Substitutions in a nanobody against a bacterial mRNA interferase

Target, a bacterial mRNA interferase: MERGEVWWADLGEPDGSEPGYRRPVVIVQSDAFNRSRLRTVIVVVLMTNLRLLDAPGNVLISAKASGLSRDSVANVSQLVTLDRDFLIERAGRLRGQPLKDLENGLRLVLDL

Starting nanobody (both chains are numbered sequentially): QVQLVESGGGLVQAGGSLRLSCAASGRTSSIEVMGWFRRAPGKEREFVATISWSDGSTFYTDSVKGRFTISRDHAKNTVSLQMNSLRPEDTAVYYCAASEDEYAGRRIKYYDYWGQGTRVTVSA

Structure prediction before any mutation:
């Protein structure tokens, strides 16, 4: 797995891996860490509520860019650490400007 | 703003049935998912059922599968929960919820709008 990949992830409760807990996320962890023995991965949640674009740092991700069926918002305030085993199915990979915009949004929200 | 109003709660004997209804009003065009959550006495709210507004796909918590049916009516902007074979452990306040996020699923924190709840009591 690599930075910028879009995955369907299971964000469910510890006792549930049922359908309906899965949602798309983008891997934002660096590839040096992705290639390590670290069991977790840092991701940003994608949401379909486009009004979230009003929040500073959030990024519009087109369906084409993400490999999803709908446009979404990368919600930089929903930065989540997941066990790697909760990544279920890869939908696509962000490249170019969408990935750079997401990186800039993360720098903004984290004050880096 | 979206307002949600539940109806249909009440007292019923175990094995009986009830039908809950939830009417949405206001800016309902932004709704992607509607569902039902419940809070039993002394417990936290838990997921019961959800339905996609666009394609009608449904999800249920395990304890209600085969007994409860969620349905939607686009023309009336309503969602309903048919509850059959009721058990005392189904006793709770039932809350209607709506989300503007297609992927809200079963996670309570992704639901933007909530009704005030309707009480269901199932006696032995």
């Amino acid at each position: 797995m690599e930075r910028g990949e879009v995955w369907w992830a299971d964000l469910g409760e510890p006792d549930g891996s049922e359908p309906g807990y899965r949602r798309p996320v983008v891997i934002v962890q660096s590839d040096a860490f992705n290639r390590s023995r670290l069991r977790t991965v840092i991701v940003v949640v994608l949401m379909t509520n486009l009004r979230l674009l009003d929040a500073p740092g959030n990024v519009l991700i087109s369906a084409k860019a993400s490999g999803l069926s709908r446009d979404s918002v990368a919600n930089v305030s929903q930065l989540v650490t997941l066990d790697r085993d909760f990544l279920i199915e890869r939908a696509g990979r962000l490249r170019g400007q969408p990935l750079k915009d997401l990186e800039n949004g993360l720098r903004l929200v984290l004050d880096l | 703003q979206v307002q949600l109003v539940e109806s249909g709660g009440g007292l019923v004997q175990a094995g009986g049935s009830l039908r809950l209804s939830c009417a949405a009003s206001g800016r309902t065009s932004s709704i992607e998912v509607m569902g039902w959550f419940r809070r039993a006495p002394g417990k936290e709210r838990e997921f019961v059922a959800t339905i996609s507004w666009s394609d009608g796909s449904t999800f249920y918590t395990d304890s209600v599968k085969g007994r409860f049916t969620i349905s939607r009516d686009h023309a009336k902007n309503t969602v309903s929960l048919q509850m059959n074979s009721l058990r005392p452990e189904d006793t709770a306040v039932y809350y209607c919820a709506a989300s503007e996020d297609e992927y809200a699923g079963r996670r309570i924190k992704y639901y933007d709008y909530w009704g005030q709840g309707t009480r269901v009591t199932v006696s032995a």

Every structure here was predicted, and every binding outcome was computed from those structures rather than measured.

1. The first design put valine in place of Phe59, a residue in the binder's CDR2 that rested against target Pro19 and Gly20. The variant was predicted to bind about as well as the starting nanobody, which remained the baseline. Val59 touched target Tyr21 instead, and binder Arg107 gained a hydrogen bond to the backbone of target Gly12. An aromatic ring at position 59 therefore seemed dispensable in this setting.

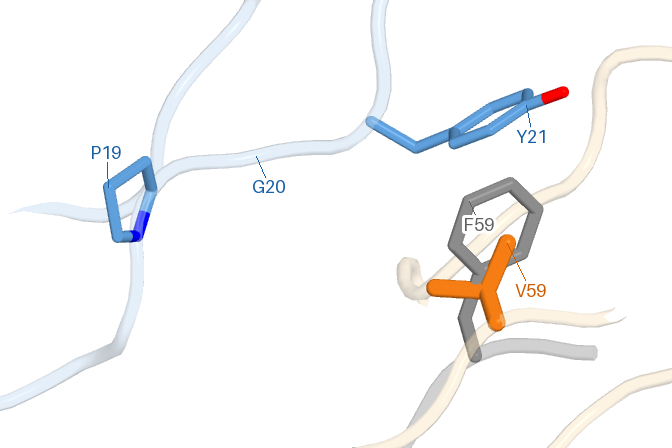
Valine (orange) in place of binder Phe59 (gray), with target Pro19, Gly20 and Tyr21 in blue. The close-ups each come from a single predicted structure, whose polar contacts are dashed; only those that persist from model to model count as bonds in the text.

2. This design combined threonine in place of Glu100 with phenylalanine in place of Arg106, both in the binder's CDR3. Glu100 had hydrogen-bonded to target Asn49 and formed a salt bridge with Arg51. Arg106 had paired with target Glu18, lain against Gly20 and Tyr21, and hydrogen-bonded to the backbone at Pro19 and Gly20. Introducing the pair lowered predicted affinity. Thr100 kept target Asn49 but lost Arg51, while Phe106 met target Gly12 and Tyr21 without polar bonds. The lost charge pairing may have mattered, though neither substitution could be blamed alone.

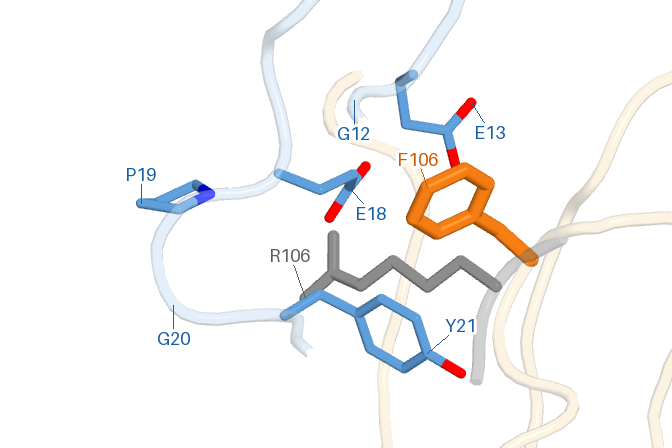
Phenylalanine in place of binder Arg106, near target Gly12, Glu18, Pro19, Gly20 and Tyr21.

3. Methionine in place of Phe59 came with serine in place of Tyr110. Binder Phe59 had contacted target Pro19 and Gly20, and Tyr110, in CDR3, had leaned on target Arg23 and Met47. Carrying both, the binder was expected to attach far less firmly. It could not be placed reliably on the target, so no new contacts could be read. Losing the large ring at 110 was a plausible cause, but was not tested separately.

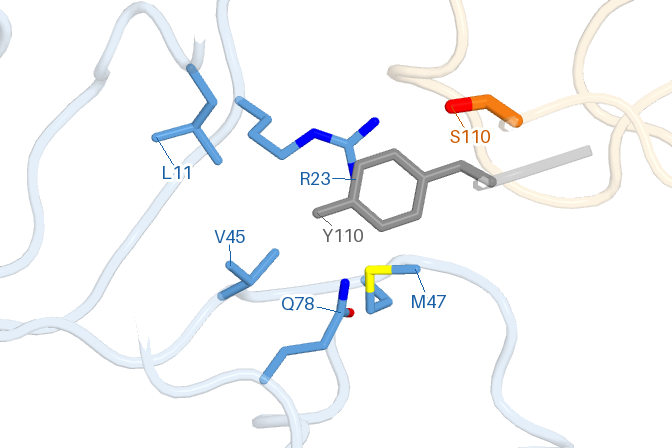
Serine in place of binder Tyr110, with target Leu11, Arg23, Val45, Met47 and Gln78.

4. The binder received aspartate in place of Ala104, a CDR3 residue that only grazed target Arg23. Following this substitution, the modelled complex showed severely impaired binding, and its geometry became uncertain. An acid near an arginine might have looked attractive, but a carboxylate needs room and well-placed partners to repay the cost of shedding water. The position may have had space only for something small and uncharged.

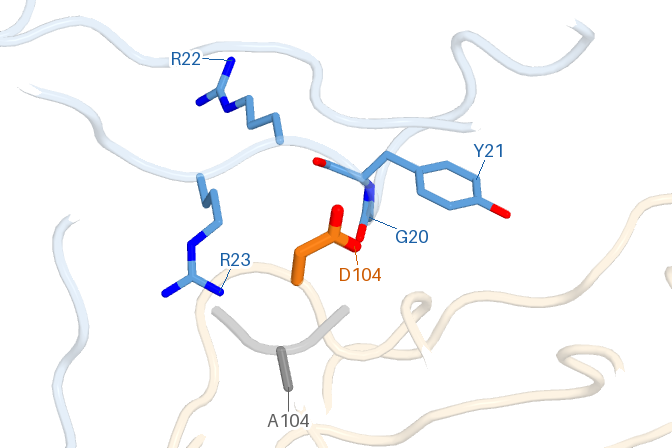
Aspartate in place of binder Ala104, laid onto the earlier design's pose beside target Gly20, Tyr21, Arg22 and Arg23.

5. Glutamine in place of Tyr103 was paired with asparagine in place of Gly105, both in CDR3. The tyrosine had nestled against target Trp8, Arg23, Pro24 and Thr48, whereas the glycine just brushed target Gly20. Relative to the baseline, the pair sharply lowered predicted affinity. No dependable bound arrangement emerged. Glutamine lacks a broad ring face and asparagine needs more room than glycine, so either could have unsettled the loop.

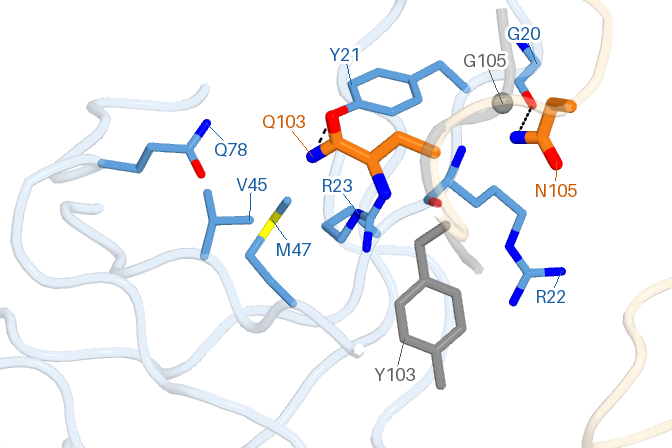
Glutamine in place of binder Tyr103 and asparagine in place of Gly105, near target Gly20, Tyr21, Arg22 and Arg23.

6. This design carried tryptophan in place of Arg106, whose contacts had run along target Glu18 to Tyr21. Engineered into the baseline, the substitution preserved predicted binding, and it was not carried forward. Trp106 gave up the salt bridge and hydrogen bonds but lay against target Gly12 and Tyr21, and binder Phe59 also reached that tyrosine. The large indole surface may have made up for the missing polar contacts.

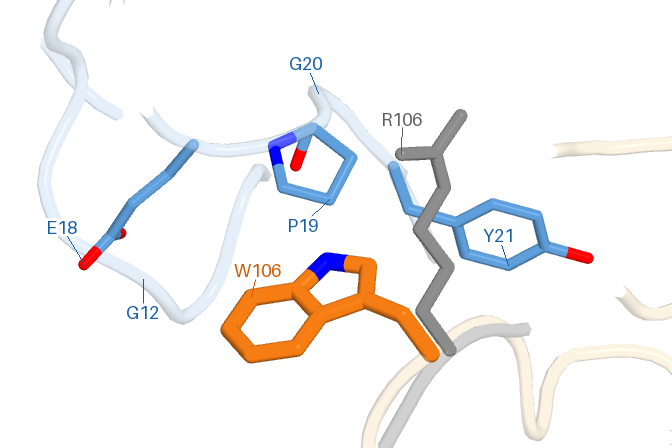
Tryptophan in place of binder Arg106, with target Gly12, Glu18, Pro19, Gly20 and Tyr21.

7. The binder took threonine in place of both Tyr103 and Arg106. The former had touched target Trp8, Arg23, Pro24 and Thr48, and the latter the target stretch from Glu18 to Tyr21. The double variant was predicted to bind far worse, with no trustworthy placement on the target. Short, branched threonines probably could not span the same surfaces, although the share due to each was unknown.

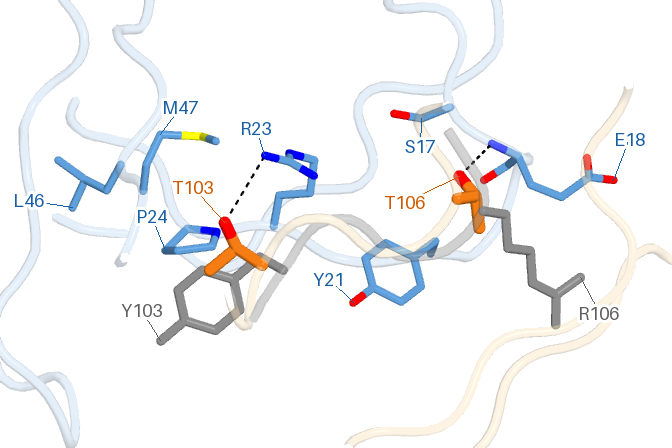
Threonine in place of binder Tyr103 and Arg106, near target Glu18, Tyr21, Arg23 and Pro24.

8. Phenylalanine in place of Tyr110 removed the hydroxyl from a binder ring that sat against target Arg23 and Met47. Introducing it raised predicted affinity, and this design became the baseline. Phe110 kept those neighbours and added target Leu11. A purely nonpolar ring probably suited this largely greasy patch, since burying a hydroxyl is costly unless it finds a hydrogen-bonding partner.

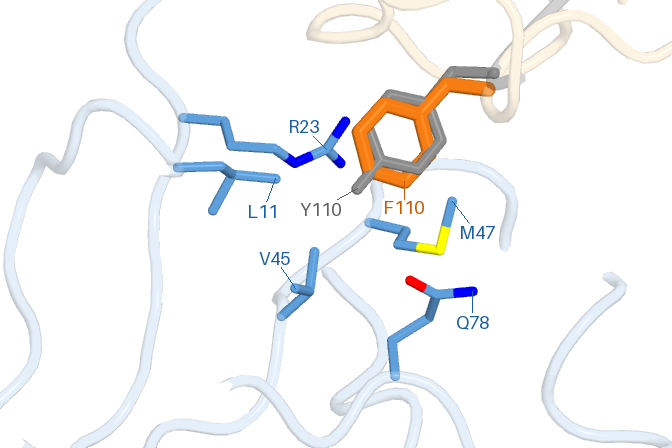
Phenylalanine in place of binder Tyr110, among target Leu11, Arg23, Val45, Met47 and Gln78.

9. Asparagine in place of Asp101 accompanied lysine in place of Arg106. Binder Asp101, in CDR3, had formed a salt bridge with target Arg23, touched Met47 and hydrogen-bonded to the side chain and backbone of Thr48. Binder Arg106, in this baseline, simply rested on target Tyr21. Carrying both substitutions, the binder was expected to attach much less firmly. Its position could not be settled. Asparagine keeps aspartate's shape but not its charge, making the salt bridge a suspect, though the lysine may have contributed.

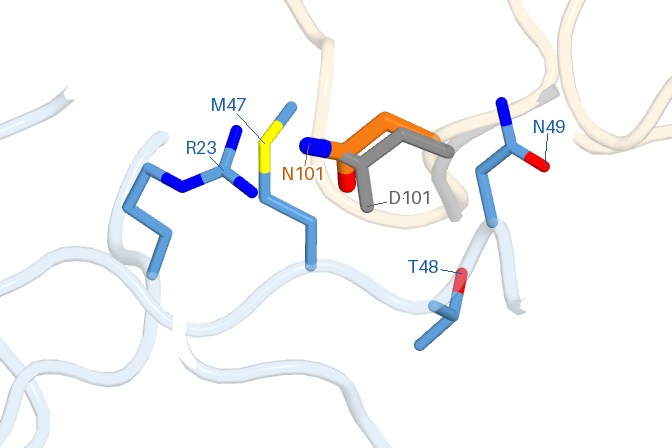
Asparagine in place of binder Asp101, laid onto the earlier design's pose with target Arg23, Met47, Thr48 and Asn49.

10. The binder's CDR3 received leucine in place of Arg107, which in the baseline made only glancing contact with target Glu13. Following the substitution, the complex showed improved predicted binding, and Leu107 joined Phe110 in the baseline. The leucine settled against target Leu11. Exchanging a flexible, little-used charged side chain for a nonpolar one likely extended the hydrophobic contact around binder Phe110.

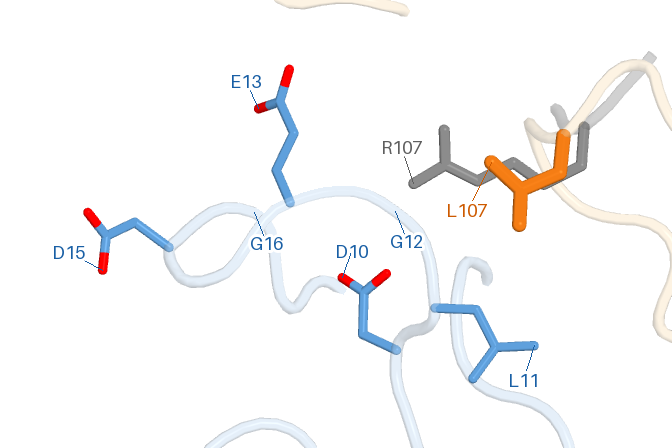
Leucine in place of binder Arg107, beside target Asp10, Leu11, Gly12 and Glu13.

11. Next came leucine in place of Arg106. In the updated baseline, this binder arginine formed salt bridges with target Asp10 and Glu13 and lay against Tyr21. The substitution lowered computed affinity relative to that baseline. Leu106 touched target Gly20 and Tyr21 and made a backbone hydrogen bond with Gly20, but could not pair with the acids. Hydrogen bonds from binder Tyr60 to target Tyr21 and from binder Lys109 to target Gln78 also disappeared. These losses apparently outweighed the new contact.

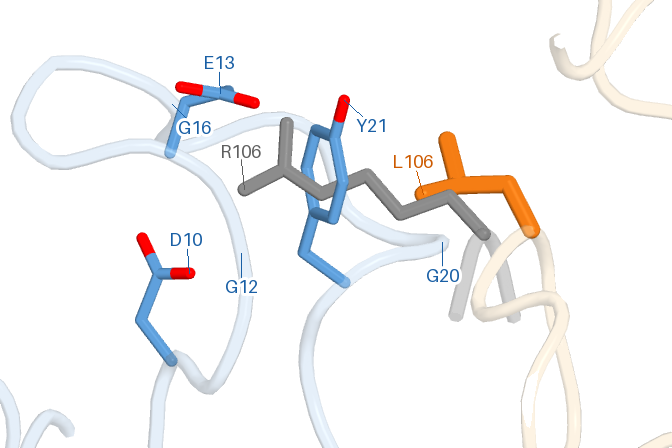
Leucine in place of binder Arg106, with target Asp10, Glu13, Gly20 and Tyr21.

12. This design placed phenylalanine in place of Arg106, the binder's partner for target Asp10, Glu13 and Tyr21. Engineered into the baseline by itself, it loosened predicted binding. The ring met target Gly12 and Tyr21, but the salt bridges were gone, as was the backbone hydrogen bond from binder Tyr60. Although tryptophan had been tolerated in the starting nanobody, positive charge seemed more valuable here once the arginine faced Asp10 and Glu13.

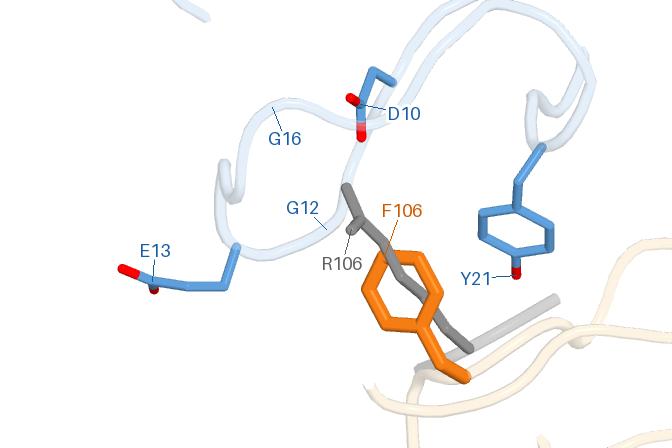
Phenylalanine in place of binder Arg106, with target Asp10, Gly12, Glu13 and Tyr21.

13. Serine in place of Asp101 was combined with phenylalanine in place of Tyr103. The binder's aspartate had engaged target Arg23, Met47 and Thr48. Its tyrosine had contacted target Trp8, Arg23, Pro24 and Thr48, with a backbone hydrogen bond to Arg23. The variant was predicted to bind much worse, and its contacts could not be assigned with confidence. As in design 9, the charge at 101 was removed, which hinted at its importance, but the missing tyrosine hydroxyl could also have mattered.

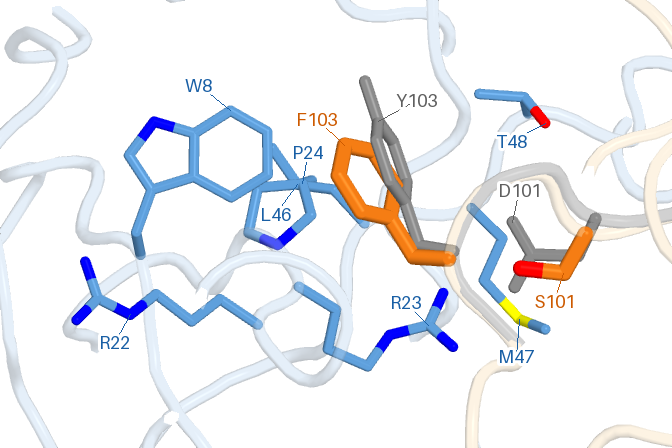
Serine in place of binder Asp101 and phenylalanine in place of Tyr103, laid onto the earlier design's pose near target Trp8, Arg23, Pro24, Met47 and Thr48.

14. The binder's CDR2 received lysine in place of Ser52 and tyrosine in place of Phe59. Ser52 had no consistent target contact, while Phe59 by then lay against target Gly20 and Tyr21. Carrying both, the binder was expected to attach more firmly, and both entered the baseline. Tyr59 kept the same neighbours, and Lys52 found no steady partner. Binder Glu102 stopped packing against target Arg70, and binder Lys109 lost its hydrogen bond to target Gln78. These contacts did not explain the gain, and neither substitution could be credited alone.

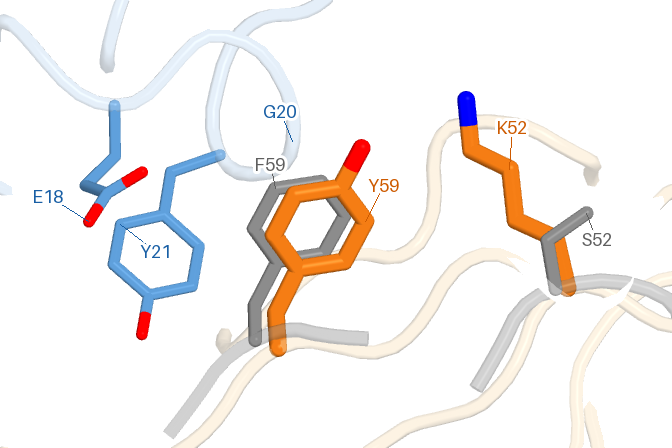
Lysine in place of binder Ser52 and tyrosine in place of Phe59, with target Glu18, Gly20 and Tyr21.

15. Threonine in place of Gly105 added a side chain where the binder had only skimmed target Gly20. Following this substitution, the modelled complex showed impaired binding. Thr105 hydrogen-bonded to the backbone of target Gly20, and binder Glu102 regained its packing against target Arg70, but binder Tyr103 lost its backbone hydrogen bond to target Arg23. A branched residue may have shifted a loop that relied on glycine's flexibility, costing more than the added contacts returned.

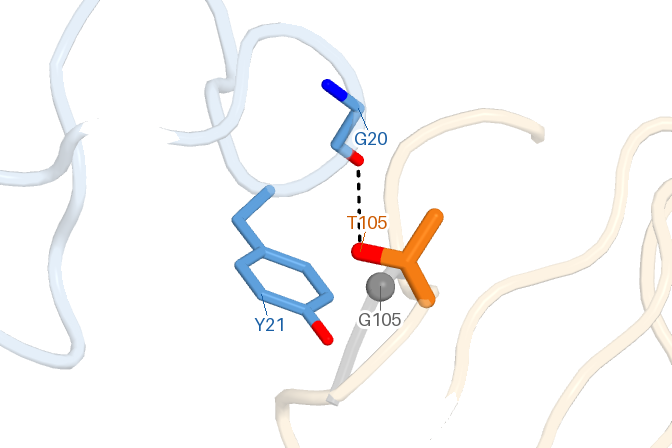
Threonine in place of binder Gly105, beside target Gly20 and Tyr21.

16. Aspartate in place of Glu100 shortened the binder acid that hydrogen-bonded to target Asn49 and paired with Arg51. The substitution kept predicted affinity at about the baseline level and was not adopted. Asp100 lost the hydrogen bond but still touched target Asn49 and held the salt bridge. This suggested that the hydrogen bond was expendable while the charge pairing survived.

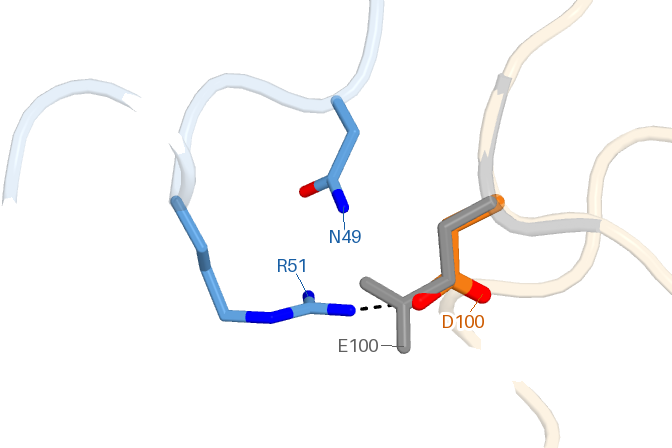
Aspartate in place of binder Glu100, with target Asn49 and Arg51.

17. The binder received tryptophan in place of Phe110, which in this baseline sat among target Leu11, Arg23, Val45 and Met47. Engineered into the baseline, the larger ring preserved predicted binding, and phenylalanine stayed. Trp110 exchanged target Leu11 for Gln78 while keeping the other neighbours, and binder Leu107 picked up target Gly12. The patch appeared to accommodate a bigger aromatic without rewarding it.

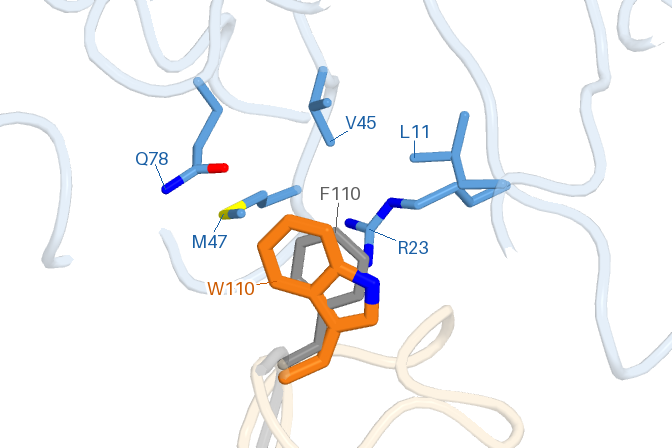
Tryptophan in place of binder Phe110, among target Leu11, Arg23, Val45, Met47 and Gln78.

18. This design joined aspartate in place of Glu100 with leucine in place of Phe110. The binder's glutamate had engaged target Asn49 and Arg51, and its phenylalanine target Leu11, Arg23, Val45 and Met47. Against the baseline, the pair greatly loosened predicted binding. Asp100 kept the salt bridge, but Leu110 reached only target Met47. Binder Leu107 lost target Leu11, binder Tyr59 lost target Tyr21, and binder Arg27 no longer sat near the like charge of target Arg51. Because Asp100 alone had been neutral, leucine was the likely cause, probably by underfilling the patch.

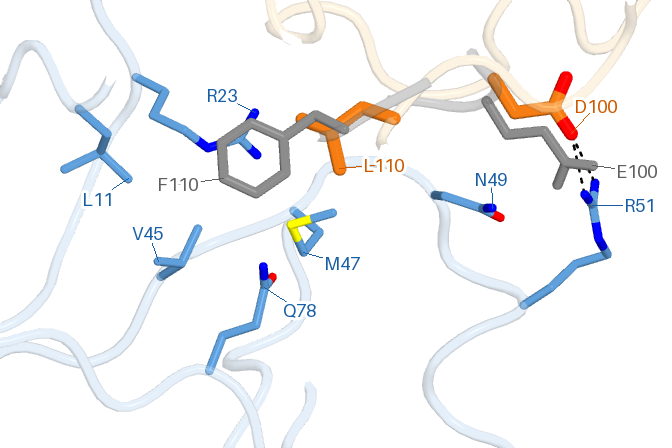
Leucine in place of binder Phe110 and aspartate in place of Glu100, with target Leu11, Arg23, Val45, Met47, Asn49 and Arg51.

The best design overall was design 14, predicted to bind far better than the starting nanobody and modelled with a confident interface. It carried lysine in place of Ser52, tyrosine in place of Phe59, leucine in place of Arg107 and phenylalanine in place of Tyr110.

Final sequence: QVQLVESGGGLVQAGGSLRLSCAASGRTSSIEVMGWFRRAPGKEREFVATIKWSDGSTYYTDSVKGRFTISRDHAKNTVSLQMNSLRPEDTAVYYCAASEDEYAGRLIKFYDYWGQGTRVTVSA

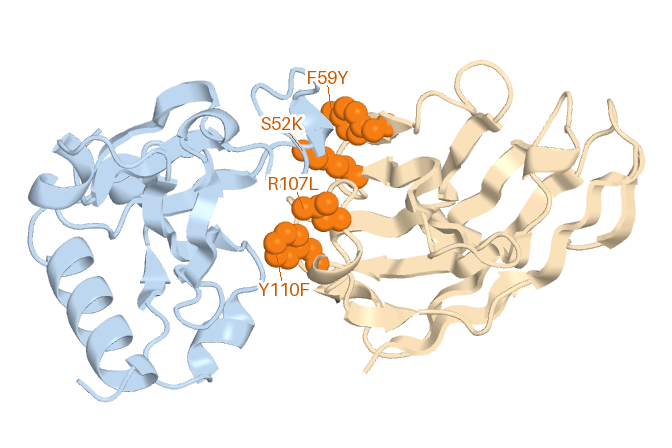
The whole final complex, with the target pale blue, the binder pale orange and the side chains that differ from the start as orange spheres.

The predictions favored a binder whose CDR3 combined nonpolar packing with complementary charges. At binder position 110 they favored an aromatic ring against target Leu11, Arg23, Val45 and Met47, with phenylalanine better than tyrosine and tryptophan about equal to phenylalanine. Leucine at 107 added packing on target Leu11. With that leucine present, arginine at 106, paired with target Asp10 and Glu13, was preferred to leucine or phenylalanine.

The best design also kept binder acids at 100, 101 and 102, facing target Arg51, Arg23 and Arg70 respectively, and either glutamate or aspartate served at 100. Binder Asp101 and Tyr103, the latter lying against target Trp8, Arg23, Pro24 and Thr48, looked worth preserving, though each was changed only alongside another residue. Binder Lys52 and Tyr59 were favored as a pair, for unclear reasons. The predictions argued against aspartate at 104, threonine at 105 and smaller, nonaromatic side chains at 110. Even with little target contact of their own, the binder's small Ala104 and Gly105 appeared best left alone.